Scientist: The target is L-dopachrome isomerase from Alphaproteobacteria, and the site is a mostly helical surface with adjoining loops. The binder is an antibody Fv.

Target sequence: MPFLLIKTNIPLDKTMRETVLNQASTVIARTTGKPEKFIMVNVCSGEDLLFGAKSAPAVYMEMKSVGLSQGLVPVLSKALTEMIESRLQVPGNRIYIEFSSVPGHMWGYNGTTF

Starting binder: VH: EVKLQESGPGLVAPSQSLSITCTVSGFSLTSNLVNWVRQPPGKGLEWLGMIDIYGSAKYNSALKSRLSISKDNSKSQVFLKMNSLQTDDTARYYCARETFSDNVWIMDYWGQGTSVTVSS VL: DIELTQSPASLAVSLGQRATISCRASKSVFRFGLNELFWYQQKPGQPPKLLIYLASNRASGVPDRFWGSGSGTDFTLNIHPVEEEDAATYYCQHSYSNSATFGAGTKLEIK

A model of the two together, with the target as the first chain:
């Protein structure tokens, strides 16, 4: 039940957006062990984004998940950062990720909760 | 038409510096990467480094202290500088385009290379 | 740092037969759902030419007689049937965060 939001000031074409969506979904599935059919990823490119008082390339991510293990957070942070560095050429020191663990009662799906 | 052409000094004395220019056409340095690769006579390929779309460079860790890669987007040129040359730096030096295709960066077009001999 | 070990260093193959070239990585090259392993062909006096990307995809204009297989750490390049123009050195290469490493090469000769 993970949701990843990706925001960047980089304008991405359709091919790159699809790459980021698919590879982020794969990283989350492999790292968390959660079925990919429950993983949602969103990418917002070409945003107005300032980091360190500079408009240079940057990425902000939020990952929310039902039952996100504390031990997985460093592994997810590393894997998602490496994917962004490799595909978008954004250095890791310009990438922020916030992680949130959500109780199943607070996560709706198919008209009910987990 | 995608083209890359290397231009270098040919012959360089030991302890001197090497400067090679890669002139590109048919693509933009703001959306493509450029790699530098060398090949000693009769030997294999050795990656030297690359410059990314933003002008930041990465280097082969074994050679990093001697290498500098830069570019001028408006002139469609990429520059390789290598200091403290020795005879085992004798090689053919290539630049190669790396472009994003089919979910990955691929190194698809290479220049013909320029021969550099390090000899006294 | 991932090292690539190619074998054999050279081989001689008769026209029409199969050539099999091996590349082994010291660590898995499977990242982001992809095997980031590439094959290049280099004929004498020419620059390298991209042959296979992502372990098994043929680059544009590459004949069907070339195909790659494998995953993780063990990869092969196959050529069948071998033609006269296939005499070349073949290199595997991997990328990690846009840093590249090449194997030592495998020289294919037609006997």
């Amino acid at each position: 039940m993970p949701f990843l939001l990706i925001k960047t000031n980089i304008p991405l074409d359709k091919t790159m957006r699809e790459t980021v969506l698919n590879q982020a979904s794969t990283v989350i599935a492999r790292t968390t062990g959660k079925p990919e059919k429950f993983i949602m990823v969103n990418v917002c490119s070409g945003e107005d984004l300032l980091f360190g008082a500079k408009s240079a390339p940057a990425v902000y991510m939020e990952m929310k998940s039902v039952g996100l293990s504390q031990g997985l957070v460093p592994v997810l942070s590393k894997a998602l950062t490496e994917m962004i560095e490799s595909r978008l050429q954004v250095p890791g020191n310009r990438i922020y990720i916030e992680f949130s663990s959500v109780p199943g009662h607070m996560w709706g799906y198919n008209g009910t909760t987990f | 038409e995608v083209k890359l052409q290397e231009s270098g000094p040919g012959l360089v004395a030991p302890s001197q510096s090497l400067s090679i220019t890669c002139t590109v056409s048919g693509f933009s340095l703001t959306s493509n990467l450029v790699n530098w690769v060398r090949q000693p006579p009769g030997k294999g390929l050795e990656w030297l480094g690359m410059i990314d779309i933003y002008g930041s460079a990465k280097y082969n860790s074994a050679l990093k202290s001697r290498l500098s890669i830069s570019k001028d987007n408006s002139k469609s040129q990429v520059f390789l500088k290598m200091n403290s040359l020795q005879t085992d730096d004798t090689a053919r030096y290539y630049c190669a385009r790396e472009t994003f295709s089919d979910n990955v960066w691929i190194m698809d077009y290479w220049g013909q290379g320029t021969s550099v001999t390090v000899s006294s | 740092d991932i090292e690539l070990t190619q074998s054999p260093a050279s081989l001689a193959v008769s026209l029409g037969q199969r050539a099999t070239i091996s590349c082994r990585a010291s660590k898995s090259v499977f990242r982001f759902g992809l095997n980031e392993l590439f094959w290049y062909q280099q004929k004498p006096g020419q620059p390298p030419k991209l042959l296979i990307y992502l372990a098994s995809n043929r680059a544009s204009g590459v004949p069907d007689r070339f195909w790659g297989s494998g995953s993780g750490t063990d990869f092969t390049l196959n050529i069948h049937p071998v033609e006269e123009e296939d005499a070349a050195t073949y290199y595997c290469q991997h990328s990690y965060s846009n840093s590249a490493t090449f194997g030592a090469g495998t020289k294919l000769e037609i006997k």

Colleague: All structures and effects on binding here are computed estimates, untested by experiment. H: and L: mark the binder's heavy and light chains, target residues have no prefix, and numbering is sequential along each chain. Each round is compared with the parent sequence, the best design so far.

Scientist: Is L:G33H worth synthesizing for tighter binding?

Colleague: No, it is predicted to bind far worse. The glycine just grazes T26, and with histidine there is no reliable model of the complex. The loop may need glycine's small size or backbone freedom.

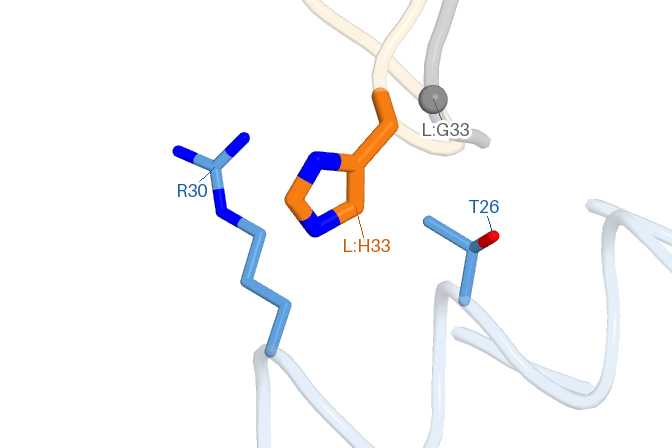
L:G33H near T26 and R30, with the old residue gray, the new one orange and the target's residues blue. In every panel, a dashed line is a polar contact in that particular model; the description keeps to bonds found in a majority of the models.

Scientist: What affinity change is expected for H:L33Y?

Colleague: A large predicted decrease. Leucine rests against Q89, whereas the tyrosine variant finds no convincing fit. The ring is probably too bulky here.

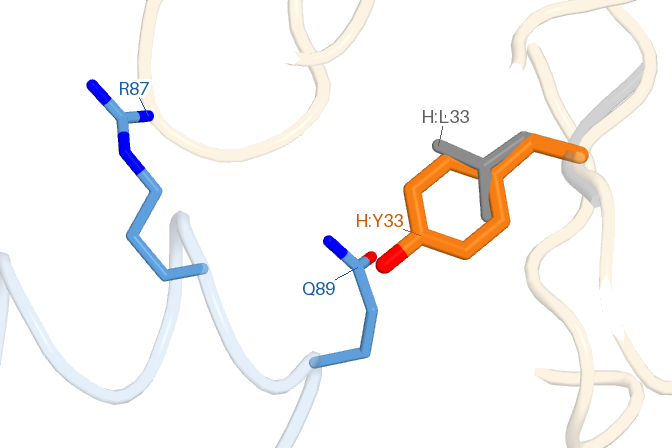
H:L33Y laid onto the parent's pose, beside R87 and Q89.

Scientist: Does L:E36Q make the binder less sticky?

Colleague: Yes, much less, by prediction. Glutamate forms a salt bridge with R87, and with glutamine the binder's placement becomes uncertain. The two side chains are similar in shape, which suggests the charge matters.

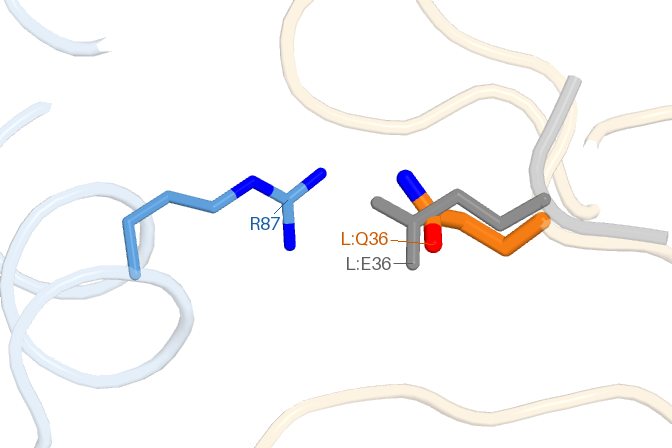
L:E36Q laid onto the parent's pose, beside R87.

Scientist: Is H:S56W worth making?

Colleague: Likely so: predicted binding improves, and it joins the parent sequence. Serine makes no lasting contact, while tryptophan lies against A56, P57 and P91. Covering that nonpolar patch apparently outweighs losing the hydrogen bond from H:Y54 to the L88 backbone.

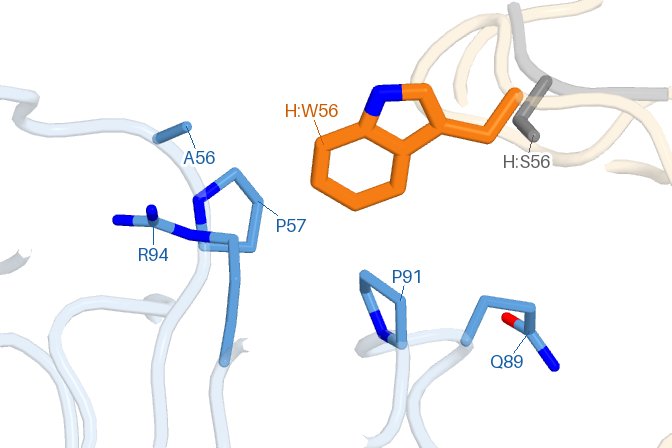
H:S56W with A56, P57, Q89, P91 and R94.

Scientist: How should affinity respond to L:F32R?

Colleague: It is expected to fall sharply. Phenylalanine nestles among Q23, E82, M83, S86 and R87, but arginine yields no dependable complex. A flexible, charged side chain probably cannot replace a ring packed between helices.

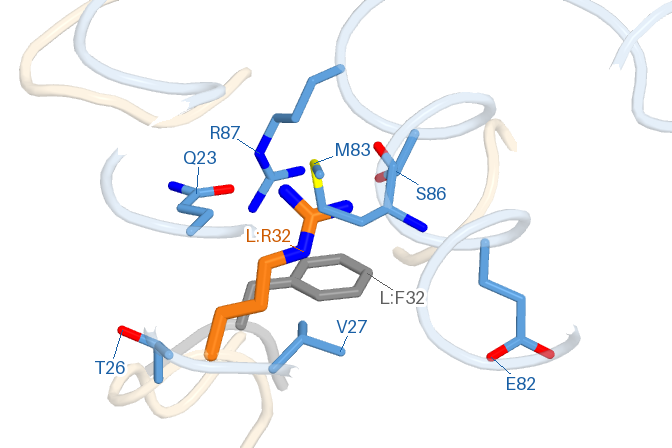
L:F32R laid onto the parent's pose, among Q23, E82, M83, S86 and R87.

Scientist: Does L:L34P loosen the binder's grip?

Colleague: Yes, greatly, in the model. Both residues only brush Q23 and R87, but the backbone of H:N103 loses its hydrogen bond to Q23. Proline's rigidity may distort the loop and disturb its neighbors.

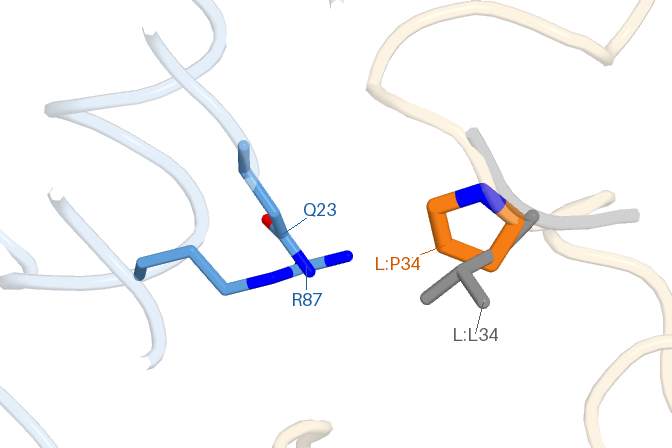
L:L34P near Q23 and R87.

Scientist: Would H:Y54T be worth synthesizing?

Colleague: No, expect far weaker binding. Tyrosine packs against I10, P57 and Q89, and the threonine variant cannot be placed with confidence. Threonine is presumably too short to span those loop residues.

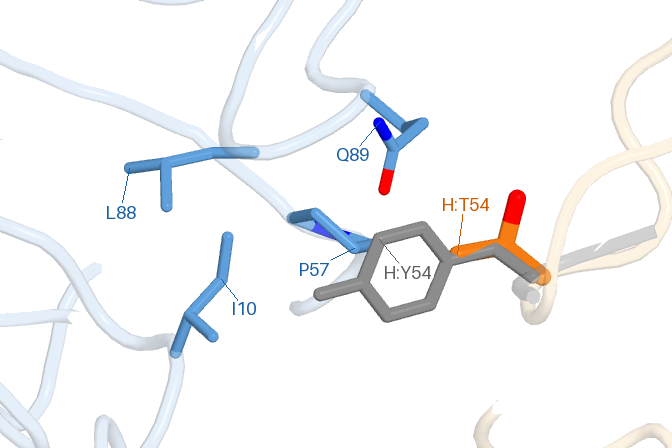
H:Y54T laid onto the parent's pose, with I10, P57, L88 and Q89.

Scientist: What change in affinity comes with L:F30E?

Colleague: None to speak of is predicted, so the parent sequence keeps phenylalanine. Packing against R30 gives way to a salt bridge with it. Arginine can partner either a ring or a carboxylate, and the trade looks about even.

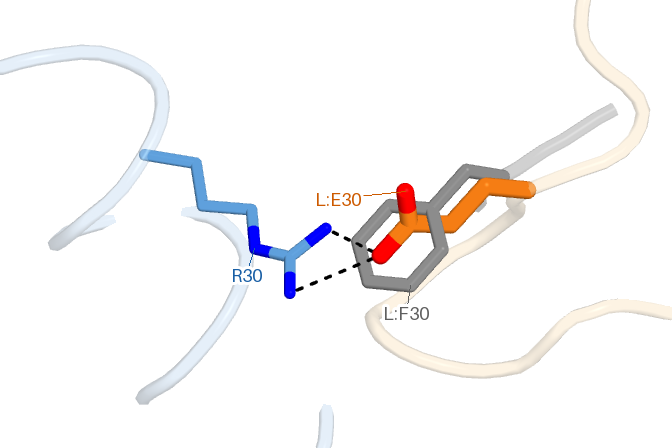
L:F30E beside R30.

Scientist: Is the binder less sticky with H:D52E/H:Y54R/L:R31G?

Colleague: Yes, far less, according to the prediction. In the parent sequence, H:D52 meets Q89, H:Y54 covers I10, P57 and Q89, and L:R31 forms a salt bridge with E82. The variant has no trustworthy bound structure, and no single edit can take the blame.

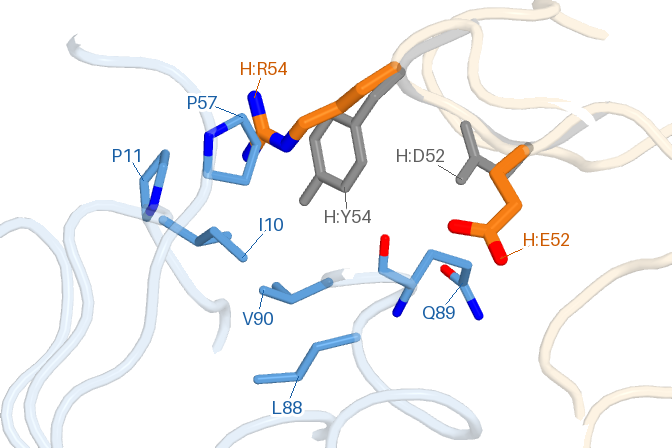
H:Y54R and H:D52E laid onto the parent's pose, near I10, P57, L88 and Q89.

Scientist: Does L:R31T merit synthesis?

Colleague: No, it is predicted to bind worse. Arginine's salt bridge with E82 disappears, and threonine makes no stable contact in its place, probably lacking both reach and charge.

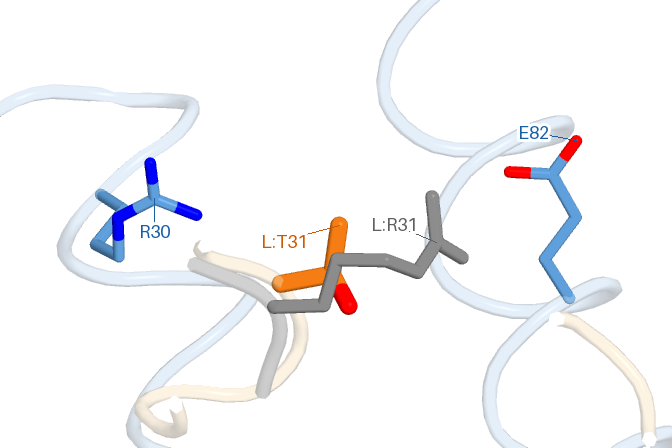
L:R31T near R30 and E82.

Scientist: What is the expected effect of H:N103R on affinity?

Colleague: A predicted increase, so the edit is carried forward. Asparagine's hydrogen bond to T19 is lost, while the backbone bond to Q23 stays. These contacts don't explain the gain.

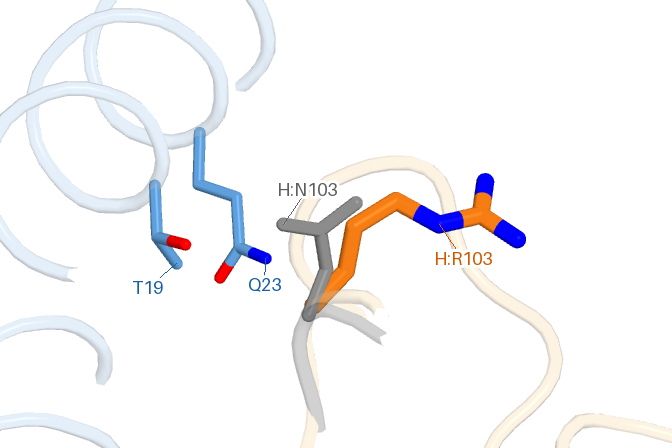
H:N103R with T19 and Q23.

Scientist: Does H:I53V/H:Y54S/L:F30W weaken the binder's hold?

Colleague: Yes, the modeled hold is far weaker. Beforehand, H:I53 has no persistent contact, H:Y54 covers its loop patch and L:F30 leans on R30; afterward, no reliable arrangement emerges. Losing the tyrosine is a plausible cause, given H:Y54T, but this round doesn't isolate it.

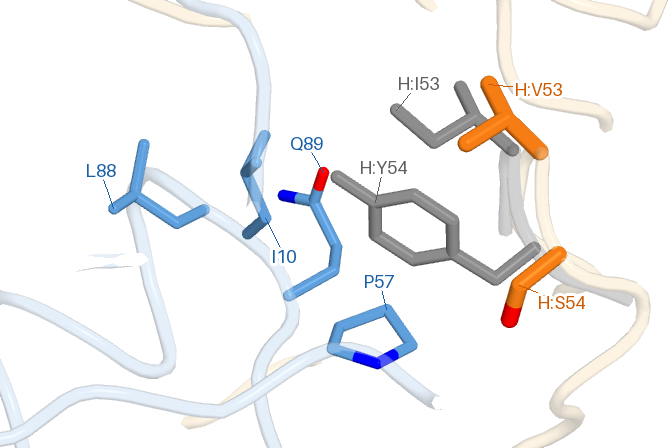
H:Y54S and H:I53V laid onto the parent's pose, with I10, P57, L88 and Q89.

Scientist: Is L:E36D worth making for a tighter binder?

Colleague: No, computed binding is weaker. Aspartate keeps the salt bridge with R87, but a hydrogen bond from L:R31 to S86 is lost. Reaching R87 with a shorter side chain may shift the surrounding interface.

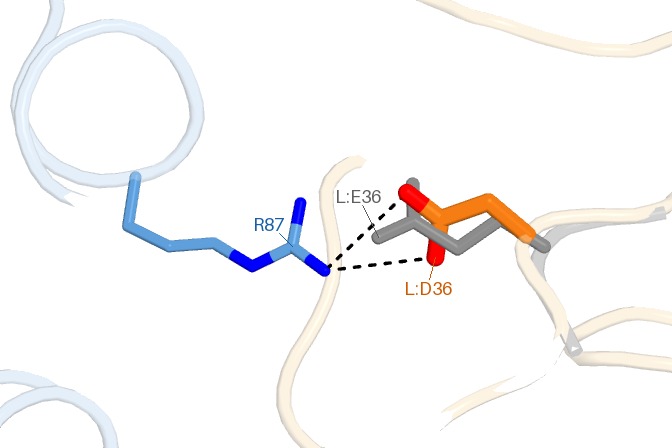
L:E36D beside R87.

Scientist: What happens to affinity with H:D52L/H:E98Q/L:S97R?

Colleague: It is expected to rise, and all three edits enter the parent sequence. Where L:S97 only skims E85 and S86, arginine packs against E82 and forms a salt bridge with E85, a natural match for this acidic patch. H:L52 touches Q89 more lightly than aspartate does, and neither H:E98 nor H:Q98 steadily engages the target.

Elsewhere, H:W56 gains packing against R94 and L:N98 gains a hydrogen bond to the E85 backbone, while L:R31 loses its bond to S86. The credit belongs to the combination, since none of these edits is tested alone.

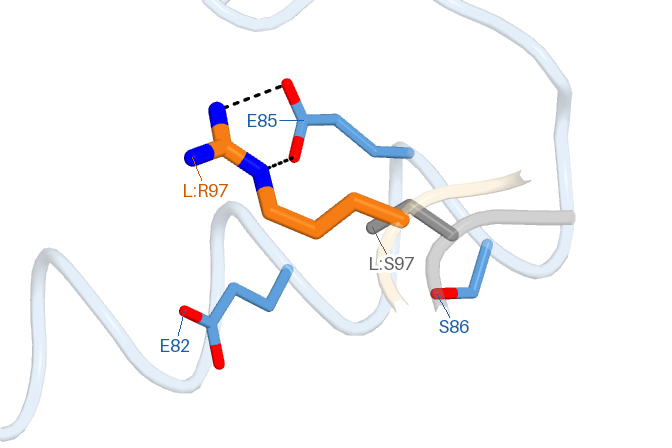
L:S97R with E82, E85 and S86.

Scientist: Does the binder become less sticky with H:L33S?

Colleague: No, it is predicted to become stickier, and the edit stays. Serine replaces leucine's packing against Q89 with a hydrogen bond. H:I53 now also packs against Q89 and hydrogen-bonds to it through the binder's backbone, although H:W56 loses R94. A small polar residue may let Q89 settle closer, where tyrosine would crowd it.

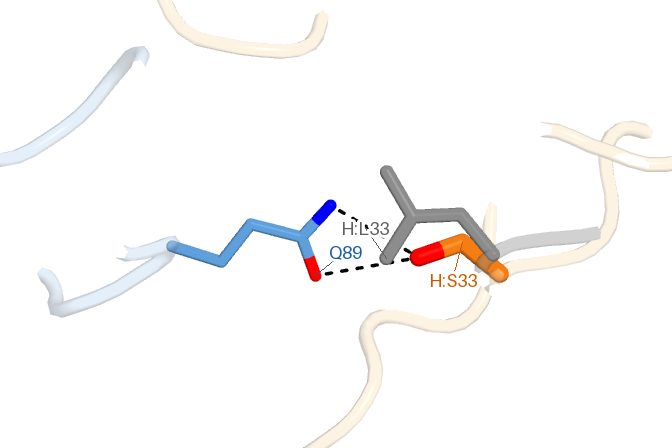
H:L33S beside Q89.

Scientist: Which design comes out best overall?

Colleague: The one carrying H:L33S/H:D52L/H:S56W/H:E98Q/H:N103R/L:S97R. It is predicted to bind far better than the start, with a confidently modeled interface.

Its sequence: VH: EVKLQESGPGLVAPSQSLSITCTVSGFSLTSNSVNWVRQPPGKGLEWLGMILIYGWAKYNSALKSRLSISKDNSKSQVFLKMNSLQTDDTARYYCARQTFSDRVWIMDYWGQGTSVTVSS VL: DIELTQSPASLAVSLGQRATISCRASKSVFRFGLNELFWYQQKPGQPPKLLIYLASNRASGVPDRFWGSGSGTDFTLNIHPVEEEDAATYYCQHSYRNSATFGAGTKLEIK

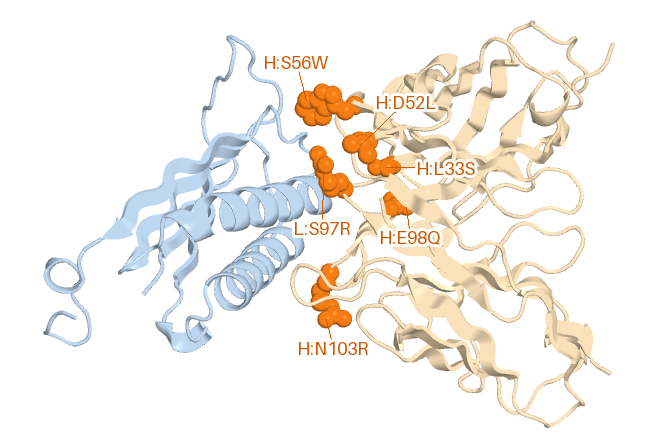
The whole final complex, with the target pale blue, the binder pale orange and side chains that differ from the start as orange spheres.

Scientist: So what does this target want from a binder?

Colleague: On the helices, the predictions favor an aromatic ring at L:F32 and an acid with glutamate's reach at L:E36, facing R87. The best design also pairs positive L:R97 with E85. H:F100 packs against T15, M16, T19 and R87, while H:W105 and L:Y96 supply hydrogen bonds, though no round varies these three. Arginine is favored at H:103 for unclear reasons, and L:30 accepts phenylalanine or glutamate.

On the loops, the predictions favor large aromatics at H:Y54 and H:W56, around P57, and a small hydrogen-bonding partner for Q89 at H:S33.

They argue against bulky rings at H:33 or L:33, proline at L:34, arginine at L:32, shrinking H:Y54, and neutralizing or shortening L:E36. They also prefer arginine to threonine at L:31, even though its salt bridge with E82 is not among the final contacts.